# Minibinder design against a DUF4116 domain-containing protein from Polarella glacialis

Target sequence: MGLCASSGTGQSKHLTQEQWHEKQALLADLRRDGTLLRHAPAARREDREVVLVAVAQNGLALAHAAAALRAEPEVVMLAVRQNGLALQYAAEALRKDYAVVQAAARQNADSLHYAAPELKHTDLKELRLRQASQASQSLRLPGPLFSPPGRGPRQGGA

Starting binder: MSRLLRIVKEQAEGLTSLAGIAALYYVLARAYESGGDVTPEEFEETTRYLDEYEAEARRREAAQ

Structure prediction before any mutation:
């Protein structure tokens, strides 16, 4: 079908006008149910805008994104902030990334199950346990994780 | 208010998308992990601001 000969304005995105309309319809569907990404054509699962809309609605839609986007920190961060269990679908490099894992664990501590082994051991689990314990006893200073000793003013007994 | 929170608020005011907010959060978390000029209190304060900002953006999208 050579019907792609429509005048094709806006080709900077490599989409025909028909493809643009199909993409807009998909985006509307994904705002209601991000898991519909699994039925999208491969080109759309590689499309950063499409994936971002899907994971904003449901972070677990990250499972259906192209591998390159599962390695992109901004995409993965959006997904795990919506649902920390989306960490399981992030590329291995991002499951080793303290910033990503910390955000996932803040959303759902069970996400630490999917963190890289070196992050599962104690650091984030212990940090999380210490923060929770300190929050119930005192909210002001999570302890000396701040680089130290030079807290100039006293910690205010706070 | 801390200098970090002021900088983050300025960056956030230019953002209209959840993806942009998540990117800013990632930069903040990386800066905190690197240590140096970001204290735990500054990180918590700024993270709380971004959590509220993101929640408002999500409510706006849900209303569409």
């Amino acid at each position: 079908m050579g019907l792609c000969a429509s005048s094709g304005t806006g080709q900077s995105k490599h989409l025909t006008q028909e493809q643009w309309h199909e993409k807009q319809a998909l985006l509307a569907d994904l705002r209601r149910d991000g898991t519909l990404l699994r039925h999208a054509p491969a080109a759309r699962r590689e499309d950063r805008e499409v994936v971002l809309v899907a994971v904003a609605q449901n972070g677990l839609a990250l499972a259906h994104a192209a591998a390159a986007l599962r390695a992109e920190p901004e995409v993965v961060m959006l997904a795990v902030r919506q649902n920390g269990l989306a960490l399981q679908y992030a590329a291995e490099a991002l499951r080793k990334d303290y910033a990503v894992v910390q955000a996932a664990a803040r959303q759902n501590a069970d996400s630490l199950h999917y963190a890289a082994p070196e992050l599962k051991h104690t650091d984030l689990k212990e940090l999380r346990l210490r923060q929770a314990s300190q929050a119930s006893q005192s909210l002001r200073l999570p302890g000396p994780l701040f680089s130290p000793p030079g807290r100039g003013p006293r910690q205010g007994g706070a | 208010m801390s200098r970090l929170l002021r900088i983050v608020k300025e960056q956030a005011e230019g953002l209209t998308s959840l993806a942009g907010i998540a990117a800013l959060y990632y930069v903040l978390a990386r800066a905190y992990e690197s240590g140096g000029d970001v204290t735990p209190e500054e990180f918590e304060e700024t993270t709380r601001y971004l959590d509220e900002y993101e929640a408002e953006a999500r409510r706006r999208e849900a209303a569409q």

All structures and changes in binding described here come from computation, and none has been measured.

## 1. Y25→R + T39→S + L50→F

Binder Y25, on helix 2, rests against target R81 and hydrogen-bonds to target R106. The binder's loop residue T39 has no steady contact, and its L50, on helix 3, only grazes target R81.

The variant ranks far worse than the parent (the best design so far, here the starting binder) and has no reliable pose. An arginine beside the target's arginines is a plausible source of repulsion, though the swaps are not separated.

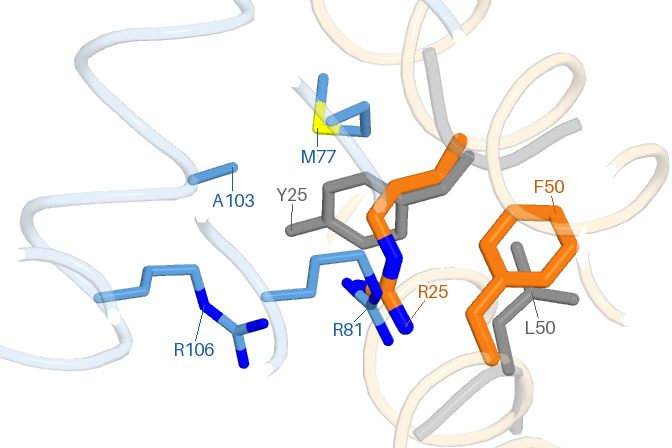
Y25→R + L50→F on the parent's pose near target R81 and R106, with old side chains gray, new ones orange and target residues blue. These views use one predicted model apiece and draw its polar contacts as dashes; a bond that most other predictions lack is treated as absent in the text.

## 2. E33→K

Binder E33, on helix 2, packs against target Y98 and lies near the like charge of target D97.

Reversing its charge is predicted to diminish binding sharply, and the binder cannot be placed with confidence. A lysine might be expected to suit a nearby aspartate, so the contacts do not explain this result.

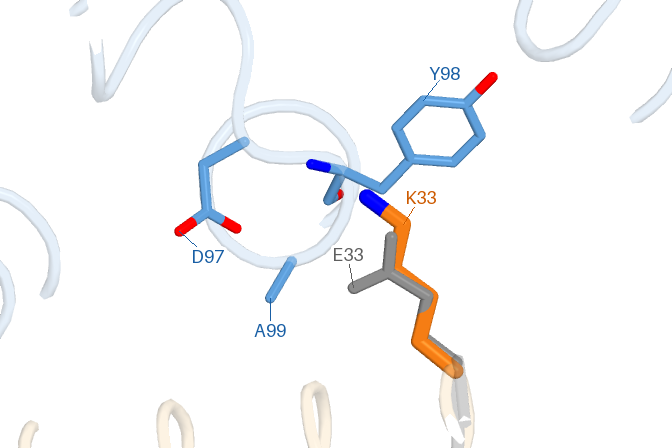
E33→K on the parent's pose, beside target D97, Y98 and A99.

## 3. Q11→K + A19→E + Y25→R

In the binder, Q11 on helix 1 has no steady contact, A19 on helix 2 touches target L52, and Y25 meets target R81 and R106.

Together the swaps are predicted to destabilize the complex severely, leaving no dependable pose. Arginine at 25 is again suspect, and a glutamate against a target leucine may add the cost of burying a charge.

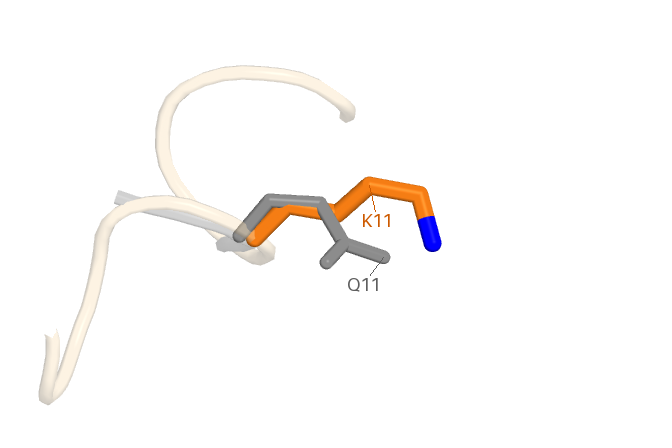
Q11→K on the parent's pose, with no target residue near enough to draw.

## 4. Y25→W + P40→W + E44→I

Binder Y25 lies against target R81 and bonds to target R106, while P40 and E44, on the binder's helix 3, make no lasting contact.

This variant ranks far below the parent, with its placement unresolved. Tryptophan lacks the tyrosine hydroxyl, and the other swaps could disturb the start of helix 3, but no single cause stands out.

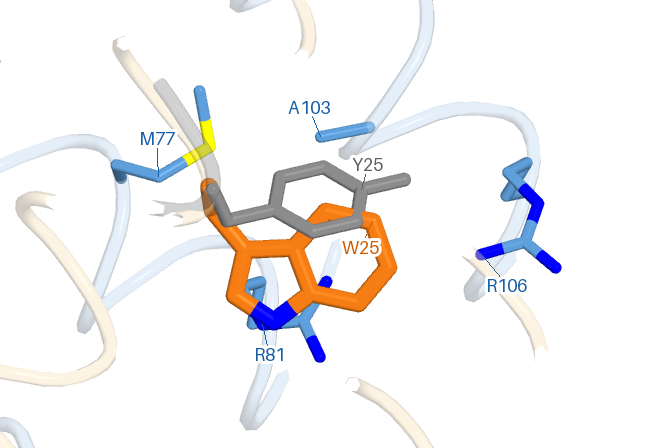
Y25→W on the parent's pose, near target M77, R81 and R106.

## 5. L18→R + A19→Q + R58→A

Binder L18 brushes target A56 and L78, and its neighbor A19 packs against target L52. On the binder's helix 3, R58 hydrogen-bonds to the backbone of target A56.

Predicted binding falls steeply, and no credible pose emerges. The swaps put long polar side chains against a nonpolar patch and remove the group that bonds to the backbone, either of which could matter.

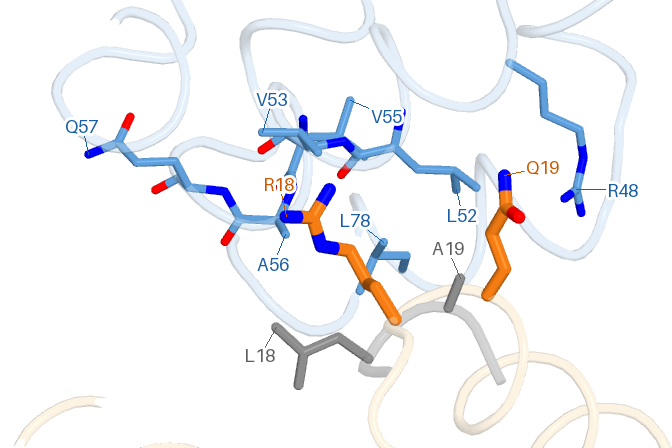
L18→R + A19→Q on the parent's pose, near target L52, A56 and L78.

## 6. Y25→M + R58→L

Both binder residues make hydrogen bonds in the parent, Y25 to target R106 and R58 to the backbone of target A56.

The pair is predicted to destabilize the complex greatly, and the pose becomes uncertain. Neither new side chain can replace those bonds, and methionine also gives up the flat ring that probably suits target R81.

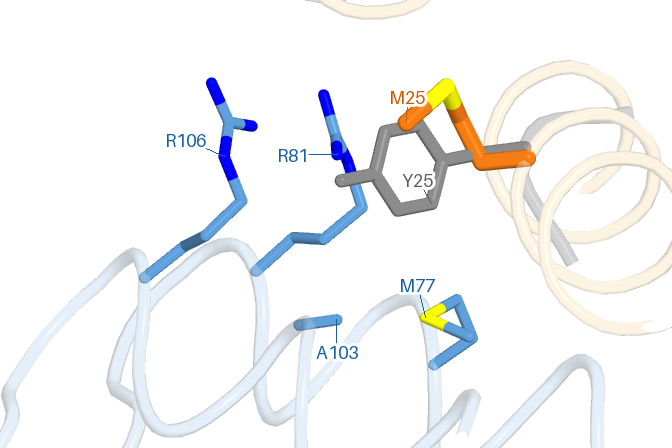
Y25→M on the parent's pose, near target M77, R81 and R106.

## 7. Y25→W + E33→T + Q64→L

Binder Y25 contacts target R81 and R106, and binder E33 touches target Y98 close to D97. The binder's last residue, Q64, has no steady partner.

Predicted binding is essentially unchanged, so the parent stays. In a shifted pose, binder W25 keeps the packing on target R81 but loses the bond to R106, which binder T47 now supplies. Binder T33 still touches target Y98, without the like-charge pairing. Target R31 gains packing from binder L64 and a salt bridge from binder E61. Gains and losses may cancel.

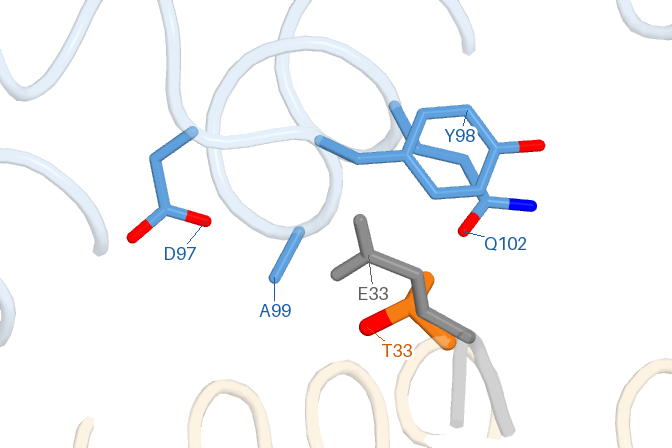
E33→T beside target D97, Y98 and A99.

## 8. Y25→W

The swap at binder Y25, which meets target R81 and R106, now comes alone.

It ranks worse than the parent. The pose shifts, binder W25 packs against target R81, and binder T47 again takes over the bond to target R106. The larger ring seems a poorer fit, which suggests that E33→T, Q64→L or both offset its cost in variant 7.

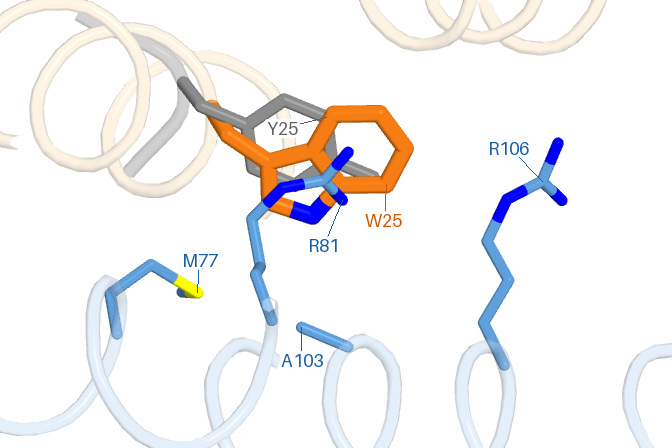
Y25→W near target M77, R81 and R106.

## 9. A29→G + F43→L

Binder A29, on helix 2, packs against target A99, and binder F43, on helix 3, against target Q102.

The variant is predicted to boost binding and becomes the parent. Binder G29 now only skims target A99, and binder L43 has no steady contact, but the pose shifts and binder A19 reaches target E74. Smaller side chains may let helix 2 settle differently. The lost contacts alone do not explain the gain, and neither swap can be credited separately.

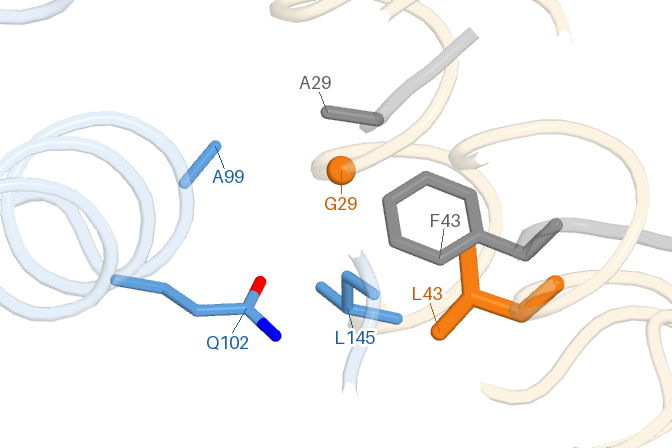
A29→G + F43→L near target A99 and Q102.

## 10. A23→T

Binder A23, on helix 2, rests against target E74.

Threonine is predicted to stabilize the complex, and this variant is the new parent. Binder T23 makes only light contact with target E74. As the pose adjusts, binder Y32 gains packing on target Y98 and binder A19 loses its contact with target E74. A small hydroxyl-bearing residue suits an acidic neighbor, but the benefit may come more from the repositioning.

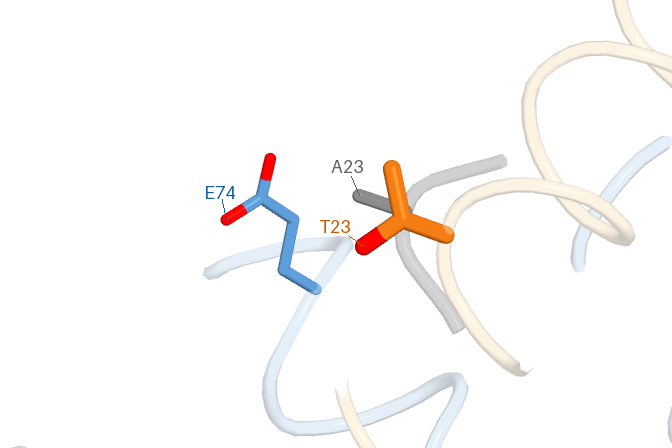
A23→T beside target E74.

## 11. A22→R + R58→S

Binder A22, on helix 2, sits against target M77 and L78. In this parent, binder R58 packs against target Q82.

The ranking is far worse, with no trustworthy pose. A long, charged side chain probably cannot fit the nonpolar spot that alanine occupies, though shortening residue 58 may contribute.

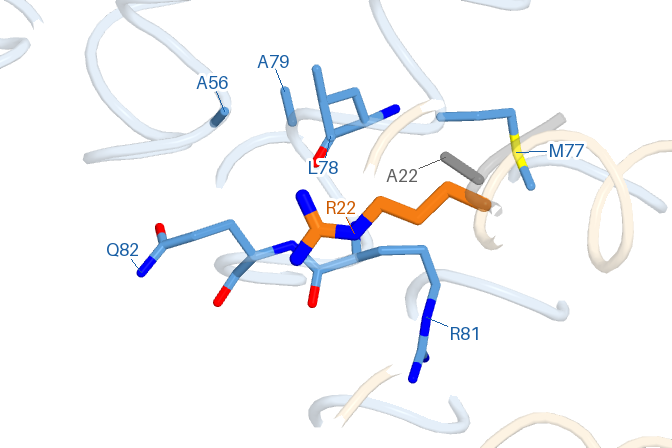
A22→R on the parent's pose, near target M77, L78 and R81.

## 12. A22→V + Y25→H

Binder A22 touches target M77 and L78, while binder Y25 now both packs against and hydrogen-bonds to target R81.

These swaps are predicted to diminish binding markedly. Binder H25 keeps both interactions, and binder V22 reaches target R81 as well as M77 and L78. In the shifted pose, binder L18 packs against target L78 and binder R58 bonds to its backbone. However, binder Y32 leaves target Y98 and binder T47 leaves target R106. Valine may wedge the helices apart, although histidine could share the blame.

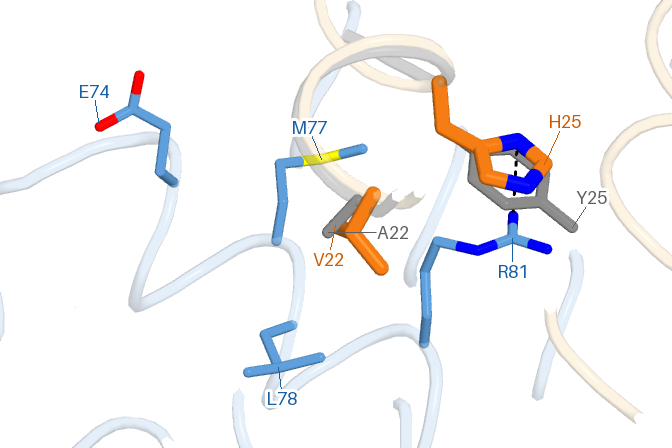
A22→V + Y25→H near target M77, L78 and R81, with the parent laid onto the new pose.

## 13. A22→S + T23→K + Y25→R

Along the binder's helix 2, A22 meets target M77 and L78, T23 grazes target E74, and Y25 engages target R81.

A large loss of binding is predicted, and the binder finds no convincing position. Lysine could in principle pair with target E74, but serine brings polarity to a nonpolar spot and arginine again faces a like charge.

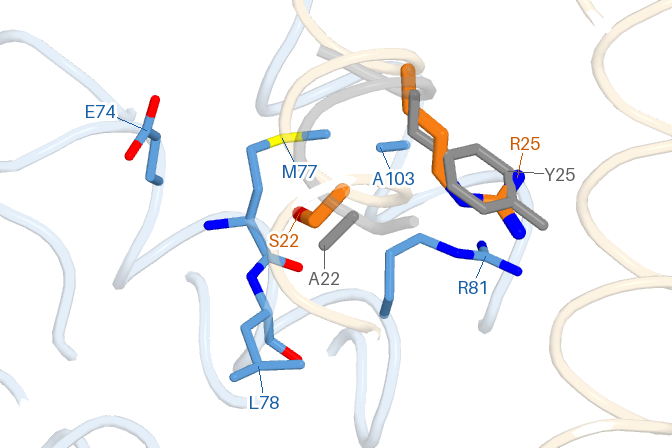
A22→S + Y25→R on the parent's pose, near target M77, L78 and R81.

## 14. Y25→F + E33→K + L43→F

Binder Y25 packs against and bonds to target R81, binder E33 touches target Y98, and binder L43 has no steady contact.

The variant ranks better and takes over as parent. Binder F25 keeps the packing on target R81 without a hydrogen bond, so the hydroxyl appears dispensable here. Binder K33 packs against target Y98, and the restored F43 meets target Q102 again. The pose shifts, returning binder A19 to target E74.

No swap is isolated. E33→K was heavily penalized in variant 2, so its effect apparently depends on the surrounding residues or the pose.

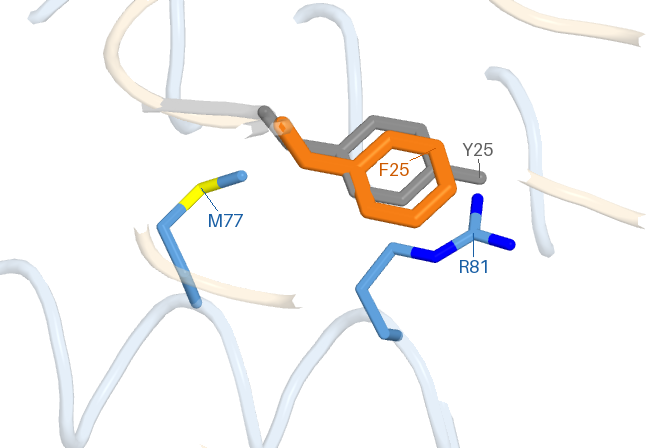
Y25→F beside target M77 and R81.

## 15. D51→W

Binder D51, on helix 3, forms salt bridges with target R81 and R106.

Tryptophan is predicted to destabilize the complex strongly. Binder W51 packs against target R81, but the salt bridges are gone, the pose moves, and binder Y32 loses target Y98. This single swap suggests that ring packing cannot replace a compact negative charge between these arginines.

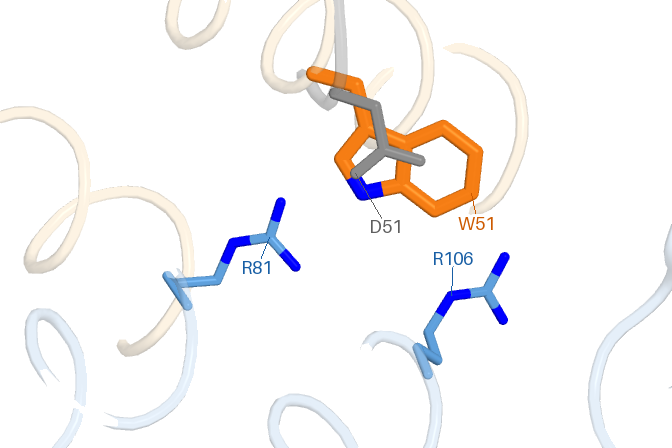
D51→W beside target R81 and R106.

## 16. A19→Y + R30→L + E44→L

Binder A19 packs against target L52 and E74. In this parent, binder R30 on helix 2 forms a salt bridge with target D97 and touches A99, while binder E44 pairs with target R130.

The variant ranks far worse and yields no reliable pose. The leucines cannot form salt bridges, and tyrosine may be too large for position 19.

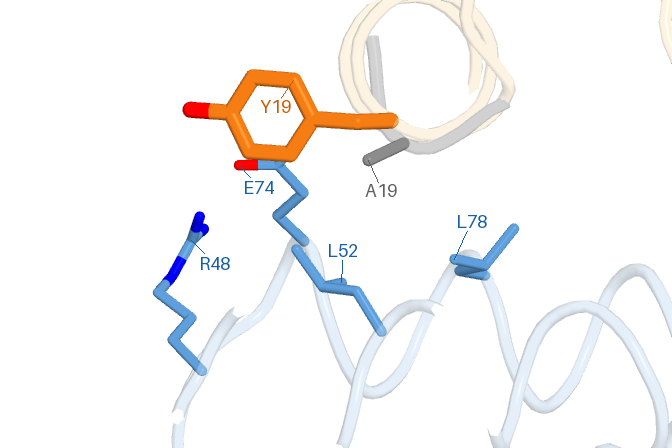
A19→Y on the parent's pose, near target L52, E74 and L78.

## 17. A19→H + A22→Y + T23→Y

Binder A19 touches target L52 and E74, binder A22 touches target M77 and L78, and binder T23 now hydrogen-bonds to target E74.

Binding is predicted to diminish drastically, with the pose left in doubt. Rings replace small side chains along one face of helix 2, so crowding is the likely cause.

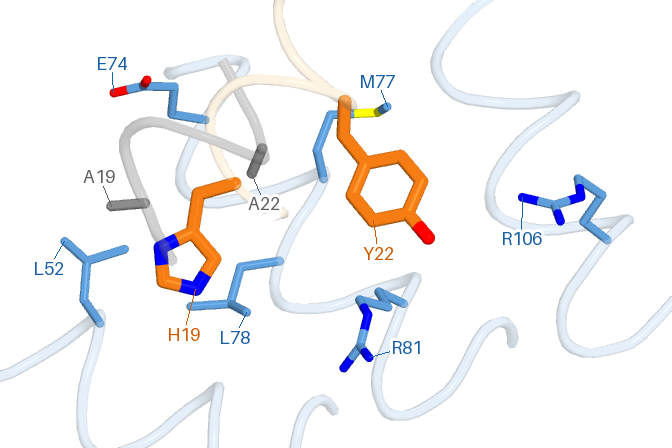
A19→H + A22→Y near target L52, E74, M77 and L78.

## 18. F25→D + Y26→M + E41→Q

Binder F25 lies against target R81. Binder Y26 packs among target P73, M77, D97, A99 and V100 and hydrogen-bonds to D97. Binder E41, on helix 3, has no steady contact.

The result ranks far below the parent, without a dependable pose. Methionine probably cannot reproduce tyrosine's broad packing and lacks its hydroxyl. Aspartate at 25 offers a complementary charge but removes another ring, so the cause is ambiguous.

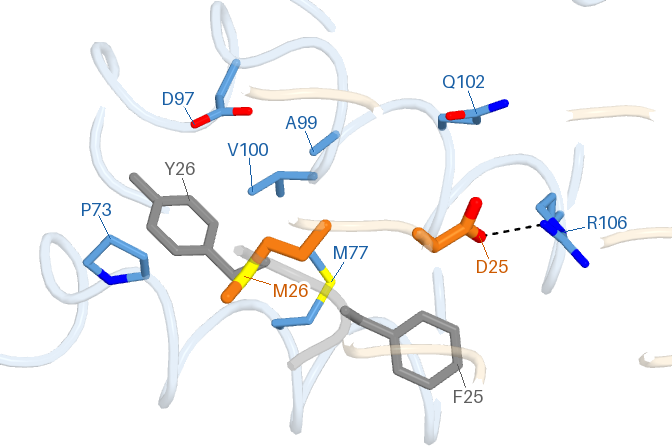
F25→D + Y26→M near target P73, M77, D97, A99 and V100.

## 19. R30→Q

Binder R30 forms a salt bridge with target D97 and packs against target A99.

Predicted binding stays about level, and the parent is kept. Binder Q30 hydrogen-bonds to target D97 and retains the packing on A99, suggesting that a neutral donor serves about as well as a charge.

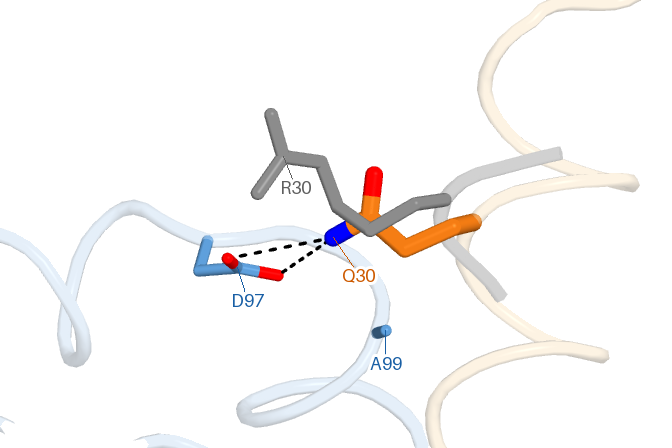
R30→Q beside target D97 and A99.

## The best design

Variant 14 is the best overall and ranks far better than the start, with a confidently predicted interface. It carries A23→T + Y25→F + A29→G + E33→K, while position 43 has returned to phenylalanine.

Final binder: MSRLLRIVKEQAEGLTSLAGIATLFYVLGRAYKSGGDVTPEEFEETTRYLDEYEAEARRREAAQ

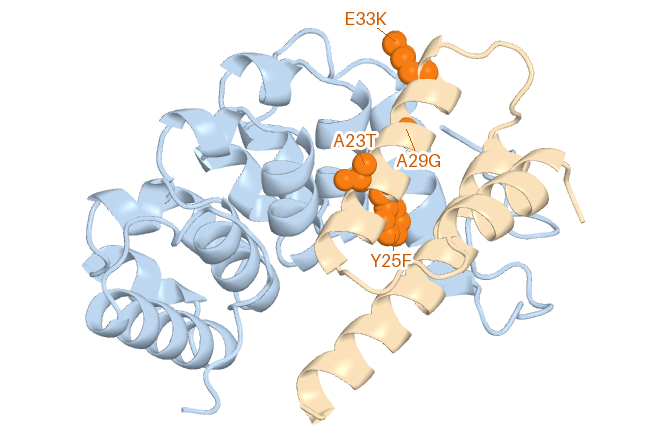
The final complex, with the target pale blue, the binder pale orange and side chains that differ from the start as orange spheres.

## What this target wants

The predictions favor small residues where binder helix 2 meets target L52, E74, M77 and L78: alanine at 19 and 22, and threonine at 23. They favor phenylalanine or tyrosine at binder 25 against target R81, and tyrosine at 26, packed beside target P73 and V100 and bonded to D97. Binder 30 can offer target D97 either arginine or glutamine. Binder Y32 and K33 cover target Y98, though the lysine is tolerated only in context, and G29 is never tested alone.

On binder helix 3, the predictions favor acidic residues facing the target's arginines. D51 pairs with target R81 and R106 and has the clearest support, while E54 pairs with target R81 and E44 with target R130. Binder F43 on target Q102, T47 on target R106 and R58 at the backbone of target A56 complete the interface.

The predictions disfavor tryptophan at binder 51 and, on its own, at 25. Every variant with arginine at 25, anything other than alanine at 19 or 22, or a replacement for R58 ranks far worse, although those swaps always come with others.